# Design review: an antibody Fv against a Lysobacter DUF3297 protein

Target, a DUF3297 family protein from an unclassified Lysobacter: MTDAMPDRLSNDPRSKFYDEALLDRGIGVRFNGEDRTNIEEYCVSEGWVRVQVGRALDRRGQPMTMKIKGVVEPYLRAPEAE

Starting Fv: VH: EVQLVESGGGLVQPGKSLKLSCEASGFTSNRNGAHWVRQAPGRGLESVAYISSDSSTTKYADAVKGRFTVSRDNAKNLLFLQMNILKSEDTAMYYCARSENGIWYWGQGTMVTVSS VL: DIQMTQSPSSLPASLGDRVTINCQASQDVDLQLNWYQQKPGKAPKLLIYYAFILRDGVPSRFSGSGSGRDSSFTISSLESEDIGSYYCQQSFISPITFGPGTKLEIK

The site comprised two target loops, Asn32 to Asn38 and Val53 to Arg55, and strand residues including Arg30, Met66 to Lys69 and Tyr75. The heavy chain mainly faced the first loop, with its acidic Glu34 and Asp35. The light chain covered Arg36 and a hydrophobic patch of Val53, Met66 and Ile68.

Binder residues carry the prefix H: (heavy) or L: (light), target residues carry none, and numbering is sequential along each chain. All structures and outcomes were computed predictions, not measurements.

## The Thr37 edge and the surface around Arg36

The first mutant changed H:asparagine 32, which only grazed Thr37, to tyrosine. Predicted target engagement was reduced relative to the starting design. No reliable pose emerged, so the cause was unclear, though the ring may have been too bulky.

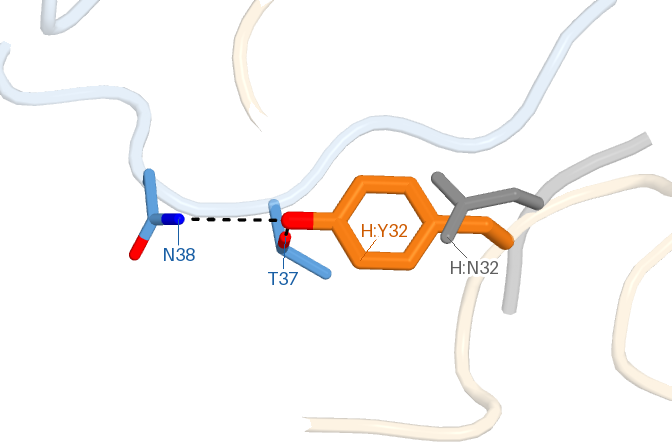
H:asparagine 32 to tyrosine near Thr37 and Asn38, with the old side chain gray, the new one orange and target residues blue. In every panel, a dashed line is a polar contact in that particular model; a bond that most other predictions lack is treated as absent in the text.

The next mutant combined H:tyrosine 50 to lysine, L:leucine 31 to valine and L:tyrosine 50 to alanine. H:Tyr50 had rested on Glu34 and L:Leu31 on Met66, while L:Tyr50 had hydrogen-bonded to Arg36 and covered Val51, Val53, Met66 and Ile68. With these changes, predicted affinity fell sharply. The complex could not be modelled confidently. Shrinking both light-chain residues plausibly removed packing without offering anything in return.

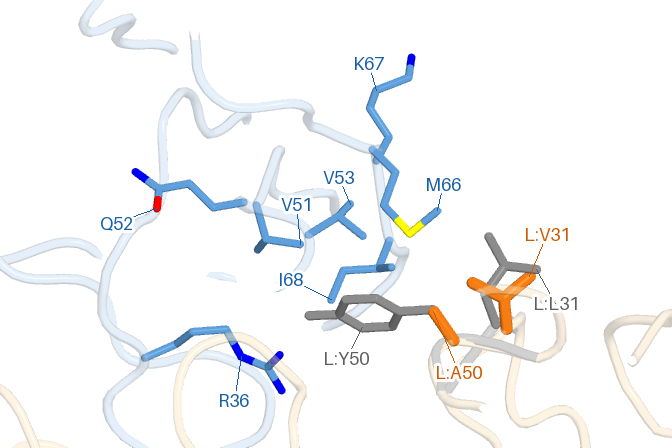
L:tyrosine 50 to alanine and L:leucine 31 to valine, overlaid on the earlier pose beside Arg36, Val53, Met66 and Ile68.

L:tyrosine 50 to glutamate replaced that same ring between Arg36 and the hydrophobic patch, this time alone. Predicted binding was up, and the mutant became the running best. L:Glu50 formed a salt bridge with Arg36, suggesting that pairing this charge was worth more than the ring's packing. The pose also shifted: H:Ser29 gained a hydrogen bond to Asp35, and H:Asn101 lost one to Asn38. H:Arg31 left Arg77 for another like-charged neighbor, Arg30, making a backbone hydrogen bond there.

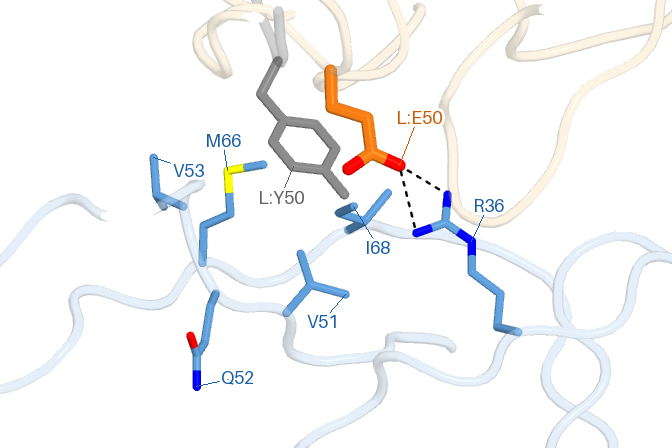
L:tyrosine 50 to glutamate among Arg36, Val51, Val53, Met66 and Ile68.

## Asp35, Thr37, Lys69 and the hydrophobic patch

H:serine 29 to asparagine came with L:aspartate 30 to methionine and L:isoleucine 53 to leucine. The serine had hydrogen-bonded to Asp35 and the aspartate to the Lys69 backbone, while the isoleucine lay against Val53 and Met66. In prediction, this looked like a worse binder than the running best. H:Asn29 and L:Leu53 made only glancing contact, and L:Met30 rested on Gly70. The lost hydrogen bonds and looser packing probably outweighed new contacts elsewhere.

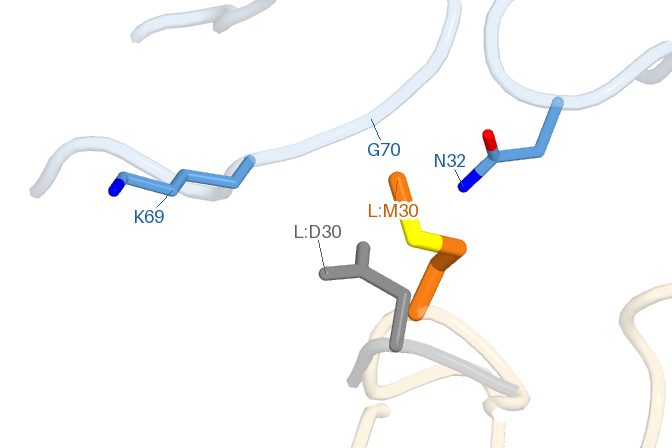
L:aspartate 30 to methionine near Lys69 and Gly70, with the old binder overlaid on the new pose.

Another mutant joined H:arginine 31 to asparagine, L:aspartate 30 to asparagine and L:isoleucine 53 to valine. The arginine had contacted Arg30 and formed a salt bridge with Asp35, and the other two had met Lys69 and the hydrophobic patch. Modelled engagement was greatly reduced. H:Asn31 traded the salt bridge for a hydrogen bond, L:Asn30 lost the bond to the Lys69 backbone, and L:Val53 no longer reached Met66. These losses may have added up.

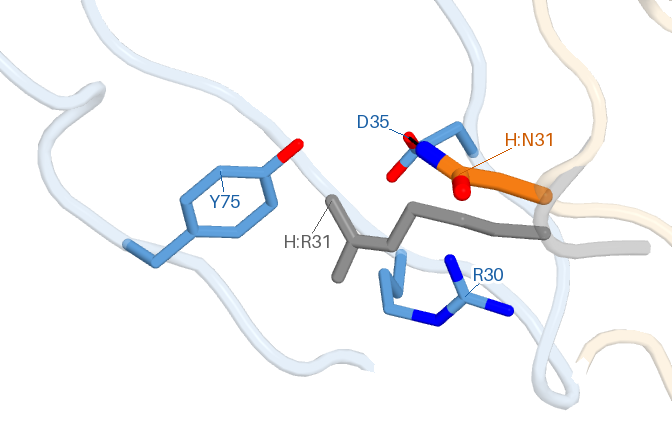
H:arginine 31 to asparagine beside Arg30, Asp35 and Tyr75.

H:asparagine 101 to glutamate was paired with L:leucine 31 to phenylalanine. The asparagine had hydrogen-bonded to the backbone and side chain of Thr37 and touched Asn38, while the leucine sat on Met66. Computed affinity dropped steeply, with no dependable pose. A longer, charged side chain may have spoiled the fit at Thr37, although the phenylalanine could also have been responsible.

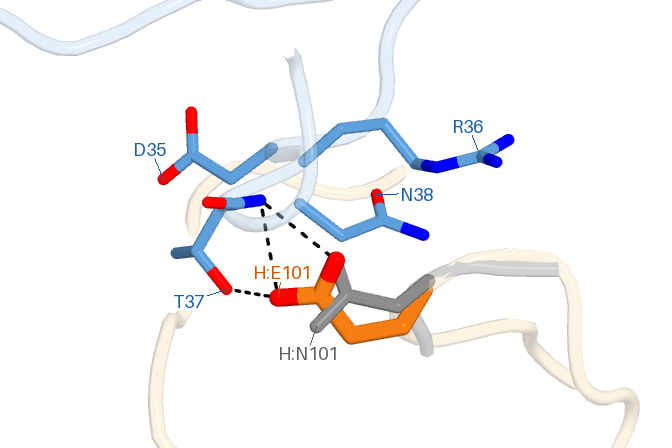
H:asparagine 101 to glutamate along the target loop from Asp35 to Asn38.

Next came H:serine 29 to glutamine, L:alanine 51 to valine and L:isoleucine 53 to proline. The serine had bonded to Asp35, the alanine had no stable contact, and the isoleucine had covered Val53 and Met66. Predicted binding was up against the running best, and all three changes were carried forward. H:Gln29 lay against Asp35, L:Pro53 kept both hydrophobic partners, and L:Val51 stayed off the target. The H:Gly33 backbone gained a hydrogen bond to Glu34 as H:Ser99 lost one. Proline may have stiffened its loop while preserving packing, but no change was tested alone.

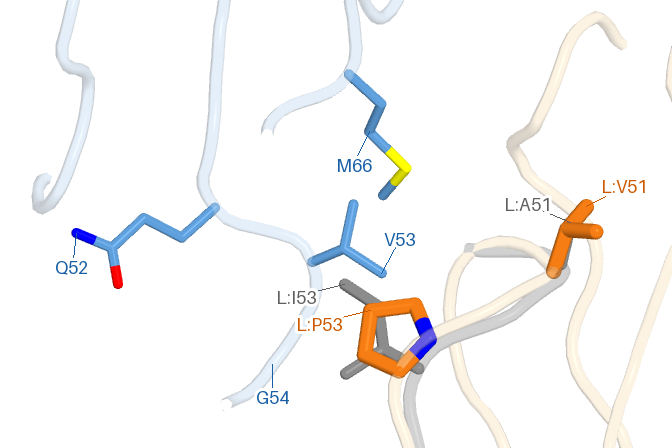
L:isoleucine 53 to proline and L:alanine 51 to valine near Val53, Gly54 and Met66.

## Glu34, Arg36 and the light-chain rim

H:asparagine 32 to glutamate, H:serine 53 to arginine and L:proline 53 to aspartate were made together. The asparagine had touched Glu34 and bonded to the Asp35 backbone, the serine had brushed Arg30, and the proline had lain on Val53 and Met66. The mutant was predicted to be a far worse binder than the running best. Its pose was uncertain, but each new charge seemed poorly placed: an acid beside acids, an arginine beside an arginine, and an acid on a hydrophobic surface.

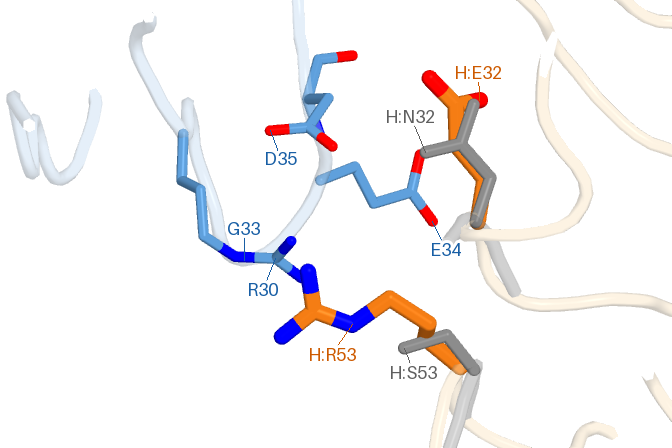
H:asparagine 32 to glutamate and H:serine 53 to arginine, overlaid on the earlier pose near Arg30, Glu34 and Asp35.

The following mutant carried H:asparagine 32 to serine, H:glycine 102 to isoleucine and L:leucine 31 to glycine. H:Asn32 had met Glu34 and Asp35, H:Gly102 had skimmed Arg36, and L:Leu31 had covered Met66. The predicted effect on engagement was a large reduction. No trustworthy pose resulted, leaving crowding near Arg36 and lost packing at Met66 as possible causes.

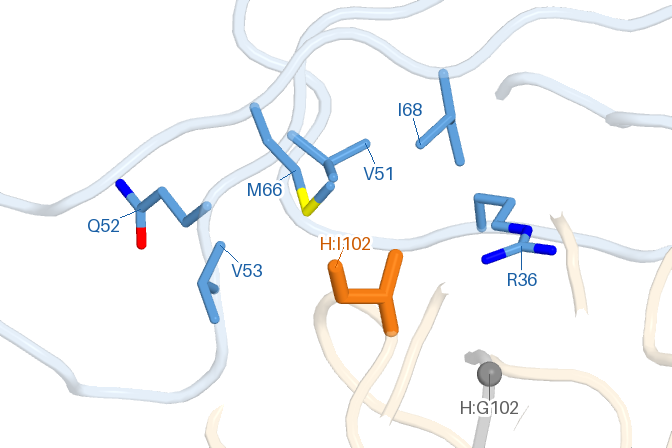
H:glycine 102 to isoleucine near Arg36, Val51 and Val53.

H:glycine 102 to arginine and L:phenylalanine 92 to leucine altered residues that had only lightly touched Arg36 and Lys69, respectively. Expected affinity fell far below that of the running best, and the binder could not be placed with confidence. Arginine would probably bring both bulk and like charge close to Arg36.

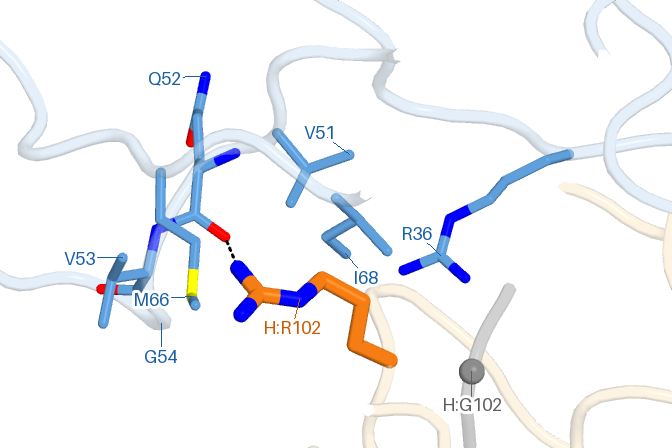
H:glycine 102 to arginine near Arg36, Val53 and Gly54.

L:aspartate 30 to glutamate, L:leucine 31 to valine and L:phenylalanine 52 to methionine followed. The old residues had, respectively, bonded to the Lys69 backbone, rested on Met66, and grazed Val53 and Met66. Modelled binding was down by a wide margin, with no settled pose. Since charge and hydrophobic character were preserved, side-chain length and shape likely mattered somewhere along this rim.

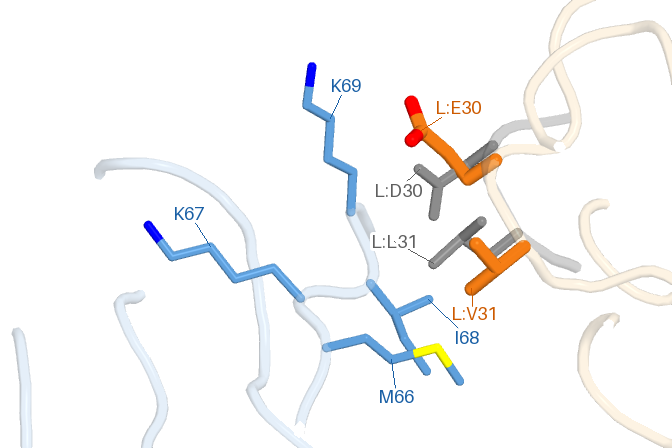
L:leucine 31 to valine and L:aspartate 30 to glutamate beside the target strand from Met66 to Lys69.

H:alanine 34 to methionine was combined with L:phenylalanine 92 to leucine. The alanine had no lasting target contact, and the phenylalanine had just reached Lys69. This mutant looked like a better binder in prediction and became the running best. H:Met34 stayed off the target and L:Leu92 brushed Asn32. H:Ser99 regained its hydrogen bond to Glu34, while L:Gln32 lost one to the Lys69 backbone. These contacts did not clearly explain the gain, which might have reflected packing within the Fv. The leucine's acceptance here did point to H:Arg102 as the earlier liability.

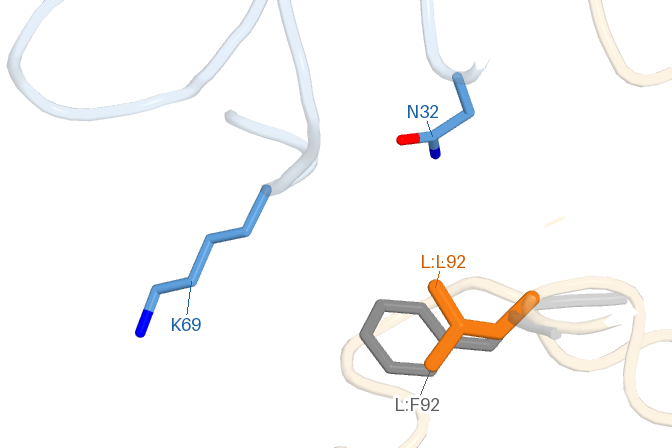
L:phenylalanine 92 to leucine near Asn32 and Lys69.

## Polar contacts from Asp35 to Thr37 and at Arg55

H:asparagine 101 to phenylalanine came with L:phenylalanine 52 to lysine. The asparagine had hydrogen-bonded to Thr37, and L:Phe52 had by then settled against Met66. Predicted engagement was much reduced relative to the running best. No pose was reliable, but a phenyl ring could not supply those hydrogen bonds, and lysine probably suited Met66 poorly.

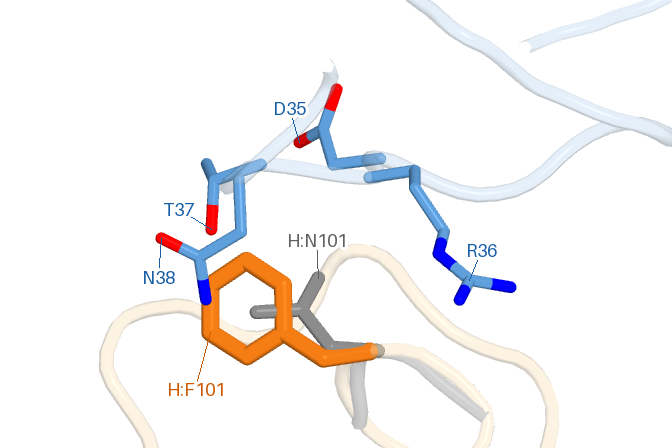
H:asparagine 101 to phenylalanine, overlaid on the earlier pose beside Thr37 and Asn38.

Another pairing was H:arginine 31 to asparagine with L:aspartate 30 to phenylalanine. The arginine had a salt bridge to Asp35 and hydrogen bonds to Arg30 and Tyr75, while the aspartate held the Lys69 backbone. Computed affinity fell heavily. H:Asn31 scarcely reached Asp35, L:Phe30 lay on Lys69 without a hydrogen bond, and L:Asp56 lost its salt bridge to Arg55. Both mutants lacking H:Arg31 fared badly, suggesting that it mattered, though both also lacked L:Asp30.

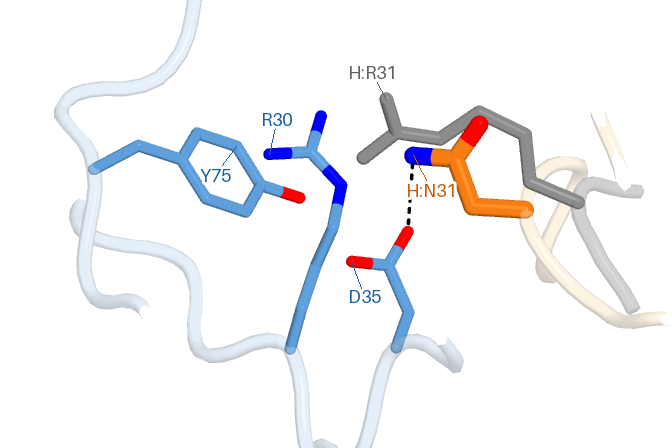
H:arginine 31 to asparagine among Arg30, Asp35 and Tyr75.

H:asparagine 101 to isoleucine changed only the hydrogen-bonding partner of Thr37. Predicted binding was far down against the running best, and the pose was unresolved. Together with the glutamate and phenylalanine mutants, this suggested that Thr37 favored a short, neutral side chain able to both donate and accept hydrogen bonds.

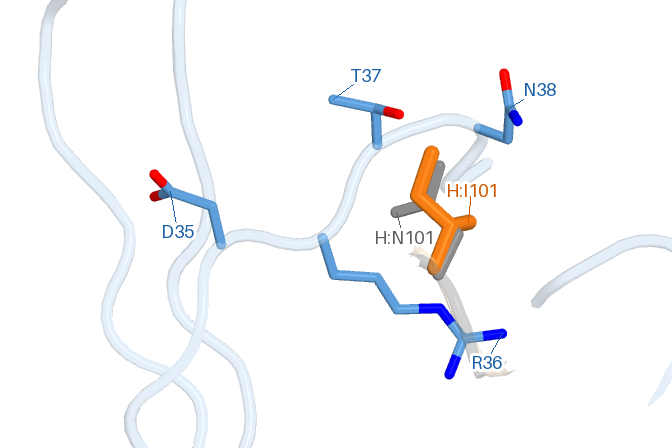
H:asparagine 101 to isoleucine, overlaid on the earlier pose along Asp35 to Asn38.

L:tyrosine 49 to phenylalanine accompanied L:aspartate 56 to isoleucine. The framework tyrosine had grazed Gly54, and the aspartate had formed a salt bridge with Arg55. The mutant was modelled as a worse binder than the running best. Neither new residue kept steady contact, and H:Arg31 lost its backbone hydrogen bond to Arg30. The missing salt bridge was a plausible cause, though it was not isolated.

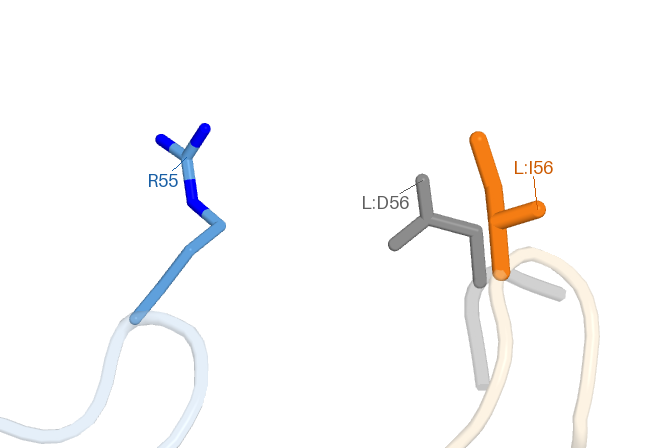
L:aspartate 56 to isoleucine beside Arg55.

L:glutamate 50 to tyrosine restored the starting residue where glutamate had paired with Arg36 and touched Ile68. Predicted engagement was greatly reduced, and no convincing pose remained. This agreed with the forward change and supported the inference that the salt bridge helped anchor the shifted pose.

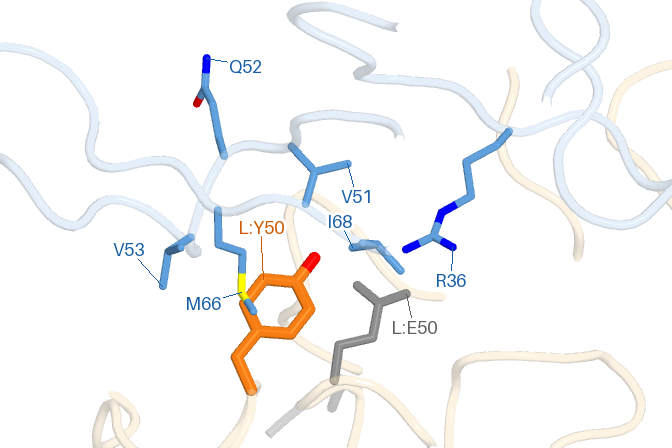
L:glutamate 50 to tyrosine among Arg36, Val53, Met66 and Ile68.

## The whole interface

The best design overall, predicted to bind far better than the start and with a confidently modelled interface, was: VH: EVQLVESGGGLVQPGKSLKLSCEASGFTQNRNGMHWVRQAPGRGLESVAYISSDSSTTKYADAVKGRFTVSRDNAKNLLFLQMNILKSEDTAMYYCARSENGIWYWGQGTMVTVSS VL: DIQMTQSPSSLPASLGDRVTINCQASQDVDLQLNWYQQKPGKAPKLLIYEVFPLRDGVPSRFSGSGSGRDSSFTISSLESEDIGSYYCQQSLISPITFGPGTKLEIK

It carried H:serine 29 to glutamine, H:alanine 34 to methionine, L:tyrosine 50 to glutamate, L:alanine 51 to valine, L:isoleucine 53 to proline and L:phenylalanine 92 to leucine.

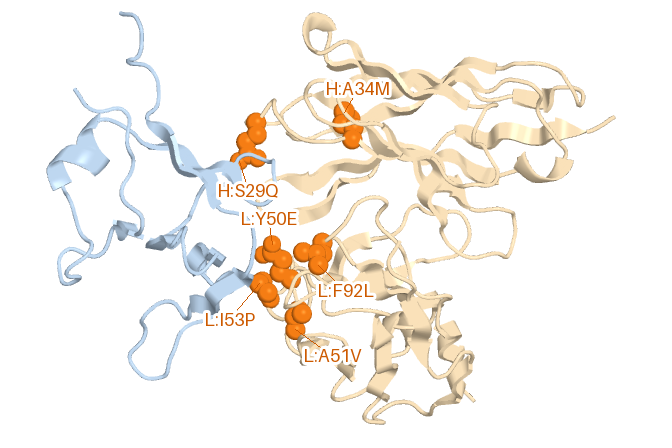
The final complex, with the target pale blue, the binder pale orange and side chains that differ from the start as orange spheres.

The predictions most clearly favored the acidic L:Glu50 opposite Arg36 and the small amide of H:Asn101 against Thr37, both supported by single changes. On evidence mostly from combined changes, they also favored complementary charges, with H:Arg31 at Asp35 and L:Asp56 at Arg55, and short hydrogen-bonding side chains, with H:Asn32 at Glu34 and L:Asp30 at the Lys69 backbone. Over Val53, Met66 and Ile68, they preferred nonpolar cover from L:Leu31, L:Phe52 and L:Pro53.

The predictions disfavored hydrophobic replacements for these polar contacts and, less certainly, bulk at H:Gly102, an added acid beside Glu34 and Asp35, and shortened or charged side chains in place of the nonpolar cover on Met66.